Fitting a nanobody to a DUF4352 domain-containing protein

This site on a DUF4352 domain-containing protein from Actinomadura posed a problem of mixed chemistry. Its strands and loops placed greasy side chains among charges and polar backbone groups, so a binder had to cover the former while compensating the latter for lost water.

Target sequence: MNKLTAALVGGAALATTLATALPASADAGHRVAPNASLQGTADVSSAAKMVRTGKIHYYKAKEIRGAKVYGHWYWARKGKAPAFVFVVIKVKDTRGDGKSAGFCYDLSASKTEPAIHDWCLVNRNGNGTTSRFTGALEGGQKFRVYAAVGRLDTKKHIFYTSLVGPKFRVR

Starting nanobody: EVQLVESGGGLVQTGDSLRLSCAASGSLSDDVVMAWFRQAPGKQRELVARVLDDGSTLYADFAKVRFTISRDTAKQTVYLQMSSLRPEDTAVYYCAVSTPLRLYWGQGTQVTVSS

Predicted complex (target, then binder):
Amino acid sequence: MNKLTAALVGGAALATTLATALPASADAGHRVAPNASLQGTADVSSAAKMVRTGKIHYYKAKEIRGAKVYGHWYWARKGKAPAFVFVVIKVKDTRGDGKSAGFCYDLSASKTEPAIHDWCLVNRNGNGTTSRFTGALEGGQKFRVYAAVGRLDTKKHIFYTSLVGPKFRVR
Amino acid sequence: EVQLVESGGGLVQTGDSLRLSCAASGSLSDDVVMAWFRQAPGKQRELVARVLDDGSTLYADFAKVRFTISRDTAKQTVYLQMSSLRPEDTAVYYCAVSTPLRLYWGQGTQVTVSS
């Protein structure tokens, strides 16, 4: 039984990024980020006033059992405010095992900068559903993401991961 | 715009204590994470400790016995109480504050521990 766990973790990309960033955070659980569009200048209801100013960049985390995490981002502007990165996030729950799929991320300026804390956005709607989130990253904030599966404690707003994919830099 | 200012660094001797402070200017939401990092010469920056909005903490192994992180939400300030300092604690100490959307860094304060 333990040999299978080592095989799941033993991929080259998994060994270098997951070991340094995730082990301590995964045990303690992760804060659930606010699920009404991530705070910033973007408002879903007023998105019609937002103007895209750059190319659309698509991304997809490595799929894991129970979770697909993907989406896109682009530079945008709203009125005379400074430009921001608008992010669309999709989280598909792909197993009916009583666990939830999550999009987990940290904020960093470079790929070697240490993470302060991981946040997660969690699909609460069960197997076969896709949850959509949006956010506005002011100042061109960069981030690294991974797919996760776990249990959501709705009282504490903490997501306890039991399986995670490799972390990668979206921008 | 949020700016972070560290203070409390300096030159001390082995065994001494220091208290670092970091005050955030500007408006922060309540759900921020506050932390201390350090970077010794020739090394990568490493987490010392972090504290969440609910008061829960996480410490690096080297810090969990000798250092205490705390915060004052009303003053938007995070502290690092360092005790039993050793020469290997010599580093620039950086304050960091994270929202779900943005990470802020201070400019750092030097701590030097002599034999």
């Amino acid at each position: 039984m333990n040999k299978l766990t080592a095989a799941l973790v033993g991929g080259a990309a998994l060994a270098t990024t997951l070991a340094t960033a995730l082990p301590a955070s995964a045990d303690a659980g992760h804060r659930v980020a606010p699920n009404a569009s991530l705070q910033g200048t973007a408002d879903v209801s007023s998105a019609a006033k937002m103007v895209r100013t750059g190319k659309i960049h698509y991304y997809k985390a490595k799929e894991i059992r129970g979770a697909k995490v993907y989406g896109h981002w682009y530079w945008a502007r709203k009125g005379k405010a400074p430009a921001f990165v608008f992010v669309v996030i999709k989280v598909k729950d792909t197993r009916g095992d009583g666990k939830s799929a999550g999009f987990c991320y940290d904020l960093s300026a470079s790929k070697t900068e240490p993470a302060i804390h991981d946040w997660c956005l969690v699909n609460r709607n069960g197997n076969g559903t896709t949850s959509r989130f949006t956010g506005a990253l002011e100042g061109g904030q960069k981030f690294r993401v991974y797919a996760a599966v776990g249990r959501l404690d709705t009282k504490k707003h903490i997501f306890y991961t039991s399986l995670v994919g490799p972390k990668f830099r979206v921008r | 715009e949020v700016q972070l200012v560290e203070s409390g660094g300096g030159l001390v001797q082995t065994g001494d204590s220091l208290r670092l402070s970091c005050a955030a200017s500007g408006s922060l939401s309540d759900d921020v994470v506050m932390a201390w990092f350090r970077q010794a010469p020739g090394k990568q920056r490493e987490l010392v400790a972090r504290v969440l909005d609910d008061g829960s903490t996480l410490y690096a192994d080297f810090a969990k016995v000798r250092f205490t992180i705390s915060r004052d939400t009303a003053k938007q300030t995070v502290y690092l109480q360092m005790s039993s300092l050793r020469p290997e604690d010599t580093a620039v100490y950086y304050c960091a504050v994270s929202t779900p959307l943005r990470l802020y860094w201070g400019q750092g304060t030097q701590v030097t521990v002599s034999s």

Every structure and binding effect here was computed by a predictive model, and none was measured. Each variant made one swap in the template, the best design up to that point. Residues are numbered sequentially along each chain, without an antibody numbering scheme.

The first variant changed the binder's aspartate 31 to asparagine in CDR1, where the aspartate only grazed target Pro34. The modelled interaction got stronger, and Asn31 entered the template. It hydrogen-bonded to the backbone of target Val32 and rested against Trp119, probably helped by an amide's ability to donate a hydrogen bond, which a carboxylate lacks.

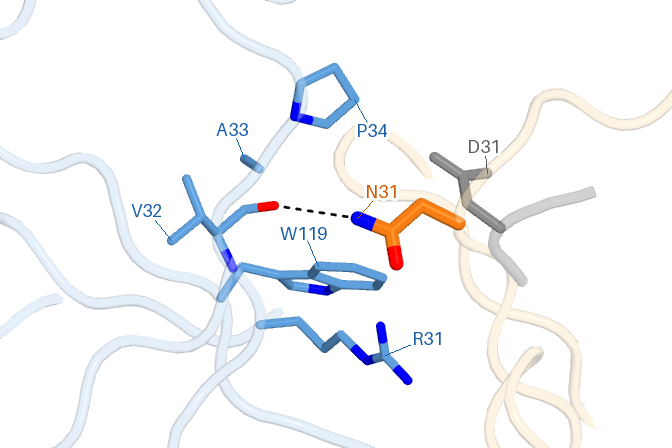
Aspartate 31 (gray) to asparagine (orange), with target residues including Val32, Pro34 and Trp119 in blue. Here and below, any dashes link polar atoms that lie close in one sampled model; the text follows the consensus of the predictions, so the two can differ.

Swapping the binder's asparagine 31 to tyrosine replaced that partner of target Val32 and Trp119. The prediction hardly moved, so Asn31 stayed. The ring lay against target Pro34 and Trp119, and binder Ser98 and Thr99 gained hydrogen bonds to Trp119, perhaps offsetting the lost bond to Val32.

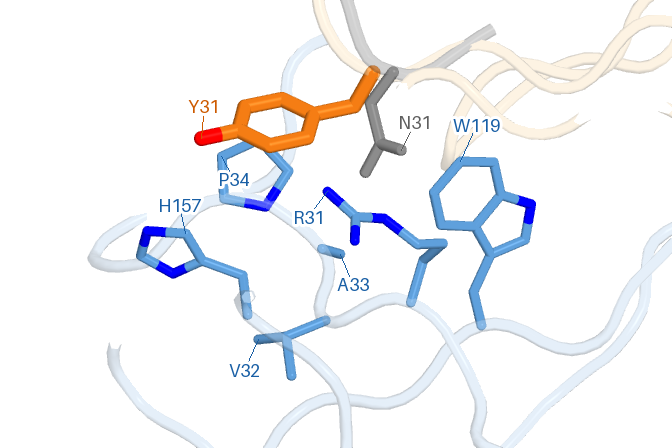
Asparagine 31 to tyrosine, with target Val32, Pro34 and Trp119.

In CDR3, the swap of leucine 103 to phenylalanine altered a residue that touched target Leu107 and Ile116 and hydrogen-bonded through its backbone to Gln141. This variant badly underperformed in silico. The ring kept both nonpolar contacts but the hydrogen bond disappeared, suggesting that extra bulk displaced the backbone.

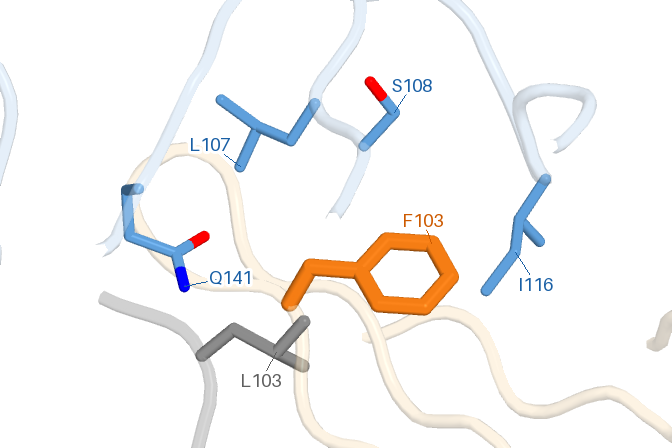
Leucine 103 to phenylalanine, with target Leu107, Ile116 and Gln141.

Next came threonine 99 to methionine, at a CDR3 position that merely brushed target Leu107 and Trp119. The modelled interaction weakened. Methionine made little contact, the binder shifted, and its Leu52 and Leu101 lost target His117 and Leu137, respectively. The branched threonine may have helped shape the loop.

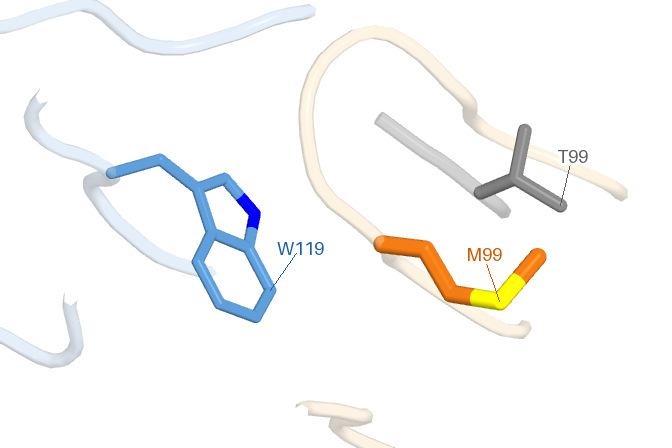
Threonine 99 to methionine, with target Trp119.

Another variant changed the binder's proline 100 to phenylalanine. Proline sat against target Pro34 and Trp119, with its backbone hydrogen-bonded to Tyr105. Predicted binding fell steeply. In a shifted pose, phenylalanine met target Ala33 and Leu121 instead, plausibly because it could not reproduce proline's compact, constrained turn.

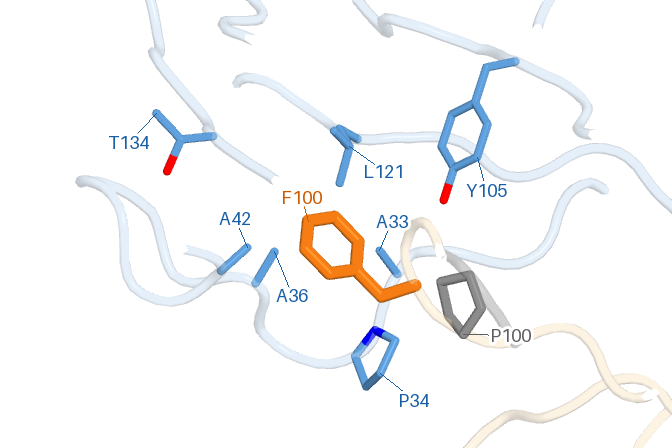
Proline 100 to phenylalanine, with target Ala33, Pro34, Tyr105 and Leu121.

The swap of leucine 101 to arginine put a charge where CDR3 had touched target Leu38 and Leu137. It outperformed the template in silico and was carried forward. Arginine kept the Leu38 contact, hydrogen-bonded to the backbone of target Gln39, and engaged Glu138 through packing, a salt bridge and a bond between backbones. Binder Asn31 lost contact with target Trp119, but a long hydrocarbon stem with a positive tip apparently suited this greasy, acidic patch enough to compensate.

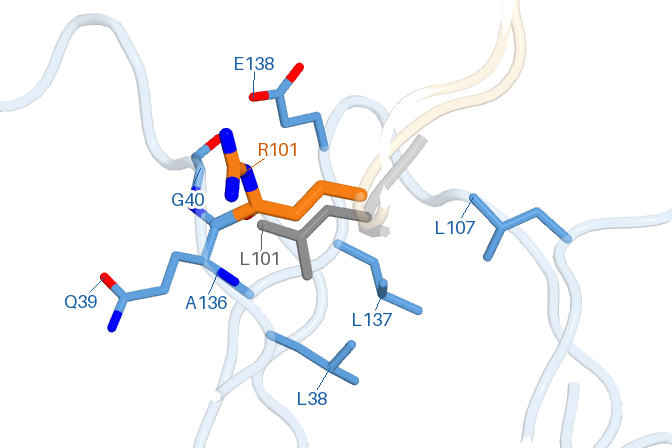
Leucine 101 to arginine, with target Leu38, Gln39, Leu137 and Glu138.

Changing the binder's arginine 101 to histidine then altered the center of that network with target Leu38, Gln39 and Glu138. The modelled interaction got weaker, and Arg101 remained. Histidine touched Gln39, Leu137 and Glu138 and hydrogen-bonded to the glutamate, but the salt bridge and backbone pairing were gone. Shorter and mostly neutral, it probably lacked the necessary reach and charge.

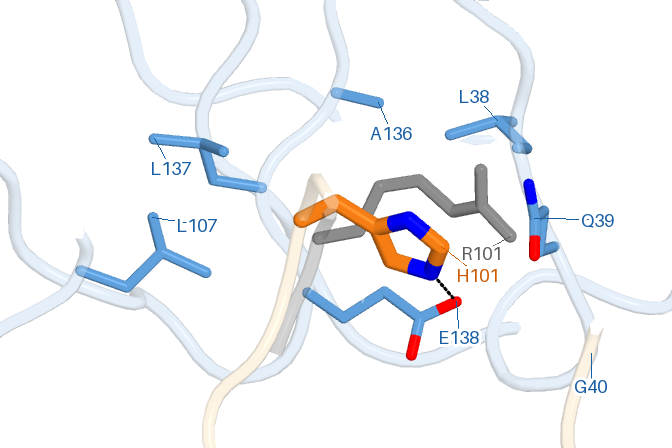
Arginine 101 to histidine, with target Gln39, Leu137 and Glu138.

Back in CDR1, alanine 35 to leucine enlarged a side chain that lay against target Ile116. The variant fell far below the template in silico. The binder could not be placed reliably, so no contacts explained the result, although crowding was one possibility.

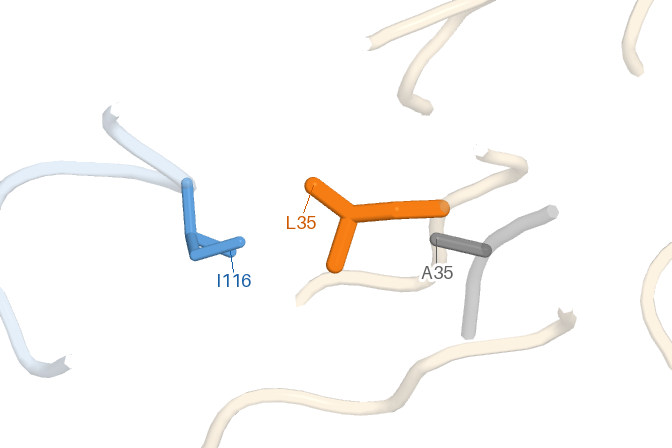
Alanine 35 to leucine, with target Ile116.

The swap of arginine 102 to phenylalanine involved a CDR3 residue resting on target Glu138. The modelled interaction became much weaker. Phenylalanine still touched the glutamate, but binder Arg101 lost its backbone bond to it. Arg102 may have supported its neighbor's alignment or supplied useful positive charge near the acid.

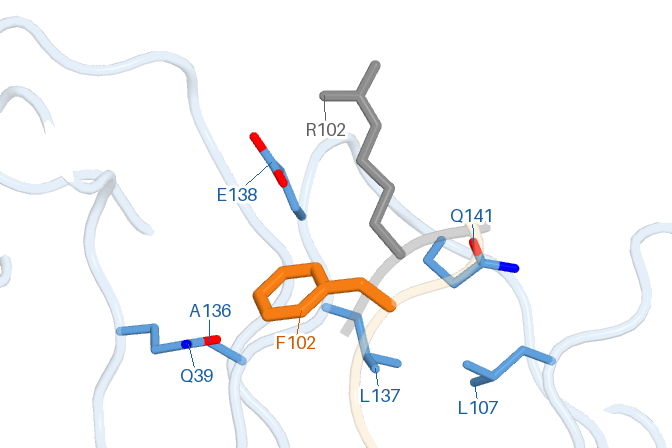
Arginine 102 to phenylalanine, with target Leu137, Glu138 and Gln141.

Changing the binder's leucine 103 to alanine trimmed the residue that touched target Leu107 and Ile116 and bonded to Gln141. This variant outperformed the template in silico and replaced it. Alanine gave up both nonpolar contacts but kept the backbone bond. Binder Ala96 now reached target Ile116, Ser98 bonded to target Trp119, and Arg45 traded a salt bridge with target Glu113 for contact with Pro114, while binder Val33 and Ala35 left Ile116. Together with the phenylalanine result, this suggested that a small residue let the surrounding interface settle better.

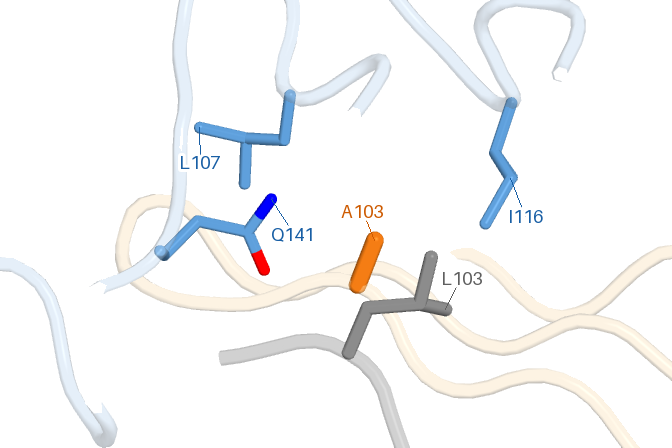
Leucine 103 to alanine, with target Leu107, Ile116 and Gln141.

On that template, alanine 96 to serine added a hydroxyl to a CDR3 methyl group touching target Ile116. Predicted binding weakened sharply. Serine still met Ile116, but the pose moved, breaking the backbone bond from binder Arg101 to target Glu138 and contacts with target Ala33 and Pro34. A polar group was probably costly beside the isoleucine.

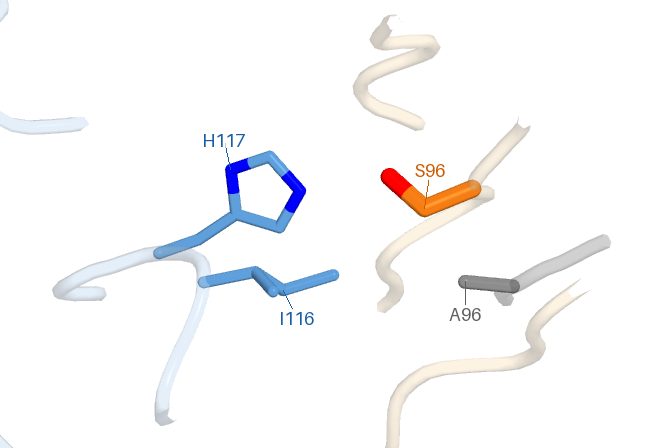
Alanine 96 to serine, with target Ile116 and His117.

The next variant changed the binder's arginine 102 to tyrosine, again replacing a side chain that leaned on target Glu138. It underperformed by a wide margin in silico. Tyrosine found no stable partner, and binder Arg101 lost its salt bridge, packing and backbone bond with Glu138. Both aromatic swaps thus seemed to act by unsettling the neighboring arginine.

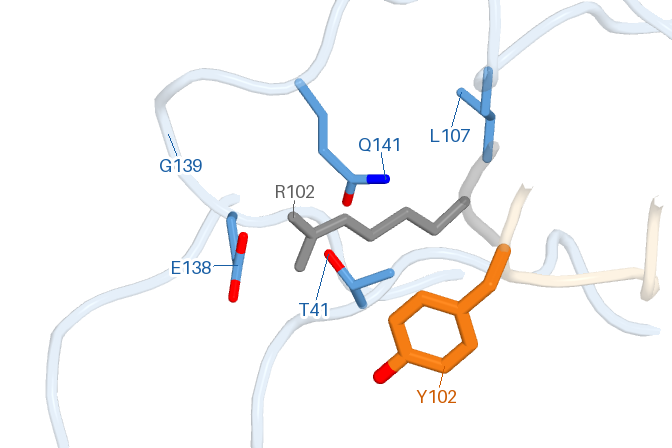
Arginine 102 to tyrosine, with target Glu138, Gly139 and Gln141.

In CDR2, arginine 50 to lysine exchanged a residue that hydrogen-bonded to target His117 and the backbone of Ile116. The modelled interaction was essentially unchanged, and the template kept arginine. Lysine made both bonds, so either long, positive donor appeared adequate.

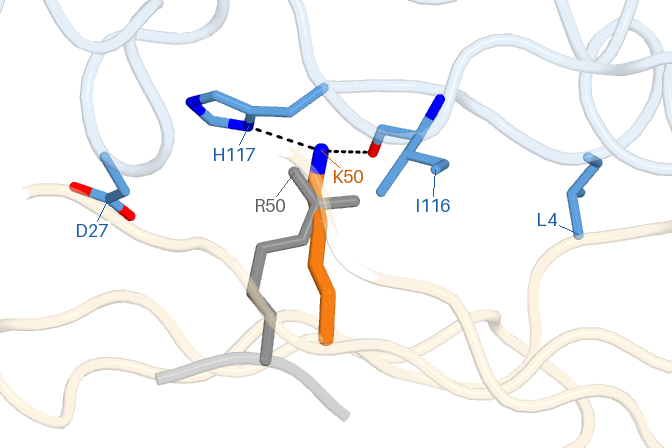
Arginine 50 to lysine, with target Ile116 and His117.

Nearby, leucine 52 to phenylalanine enlarged a binder side chain lying against target Arg31. The variant roughly matched the template in silico and was not adopted. The ring touched both Arg31 and target His117, and binder Ser56 gained a hydrogen bond to Arg31. These additions brought no clear benefit, for reasons the contacts did not reveal.

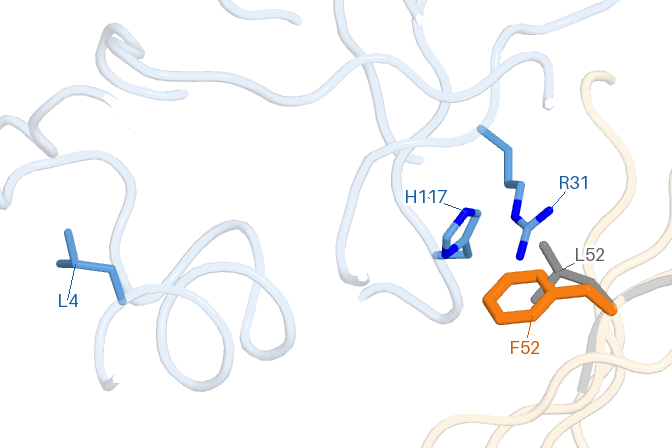
Leucine 52 to phenylalanine, with target Arg31 and His117.

The swap of tyrosine 104 to lysine placed a positive charge where CDR3 had hydrogen-bonded to target Glu138. The modelled interaction got far weaker. Lysine only skimmed target Ile116 and formed no salt bridge, while binder Arg101 lost its hold on Glu138. The tyrosine had probably helped position that glutamate, a job that charge alone could not do.

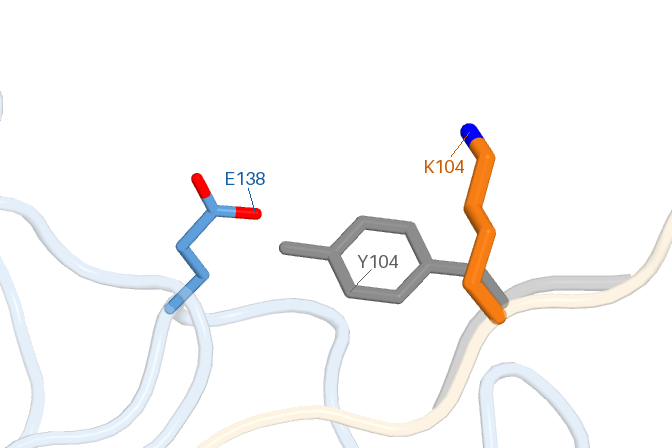
Tyrosine 104 to lysine, with target Glu138.

Changing the binder's proline 100 to glutamate replaced a ring that, in this template, touched target Ala33 and Trp119 while its backbone bonded to Tyr105. The variant greatly underperformed in silico. Glutamate met target Pro34, Gln39 and Trp119 in an altered pose, and the bond to Tyr105 vanished, as did the backbone pairing of binder Arg101 with target Glu138. Two very different replacements had each shifted the binder, pointing to proline's shape and rigidity as the likely requirement.

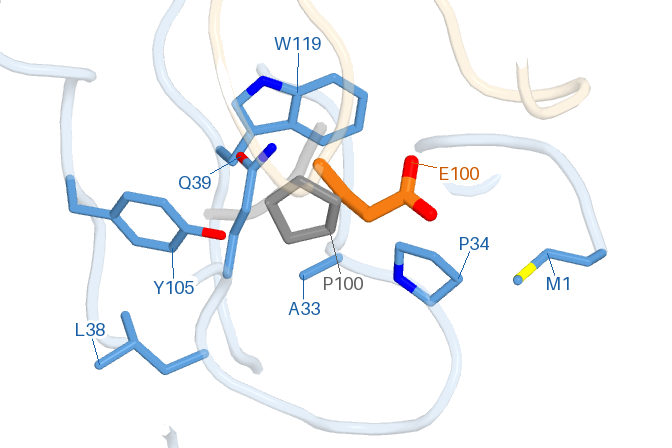
Proline 100 to glutamate, with target Pro34, Gln39, Tyr105 and Trp119.

The best design overall combined aspartate 31 to asparagine, leucine 101 to arginine and leucine 103 to alanine. It far outperformed the starting nanobody in silico, and its interface was predicted with confidence.

Final sequence: EVQLVESGGGLVQTGDSLRLSCAASGSLSDNVVMAWFRQAPGKQRELVARVLDDGSTLYADFAKVRFTISRDTAKQTVYLQMSSLRPEDTAVYYCAVSTPRRAYWGQGTQVTVSS

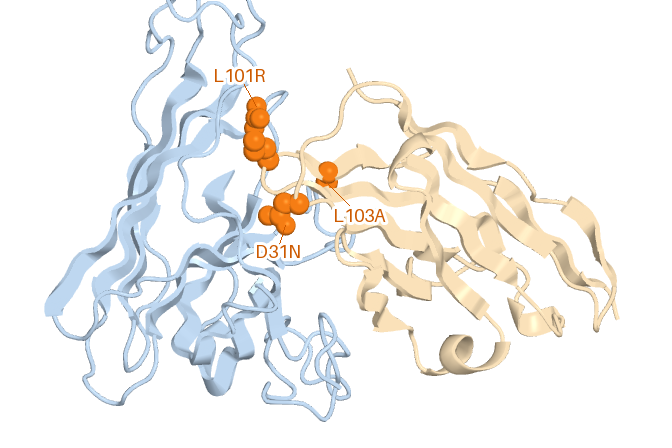
The final complex, with the target pale blue, the binder pale orange and side chains differing from the start as orange spheres.

The predictions favored a binder whose CDR3 gathered around target Glu138: a long, positive Arg101 for the salt bridge, Arg102 alongside it, and Tyr104 supplying a hydrogen bond. Target Trp119 was covered by binder Val33, a rigid Pro100 and a neutral residue at 31, where asparagine and tyrosine did about equally well, with hydrogen bonds from Ser98 and Thr99. Target Ile116 was met by binder Ala96 and the framework aromatics Phe37 and Trp105, although those two were never varied. CDR2 was more tolerant, accepting arginine or lysine at 50 and leucine or phenylalanine at 52.

The predictions also favored small, nonpolar side chains at binder positions 35, 96 and 103. The changes to avoid were bulk at 35 or 103, a hydroxyl at 96, methionine at 99, loss of proline at 100, and swaps at 101, 102 or 104 that loosened the modelled grip on target Glu138.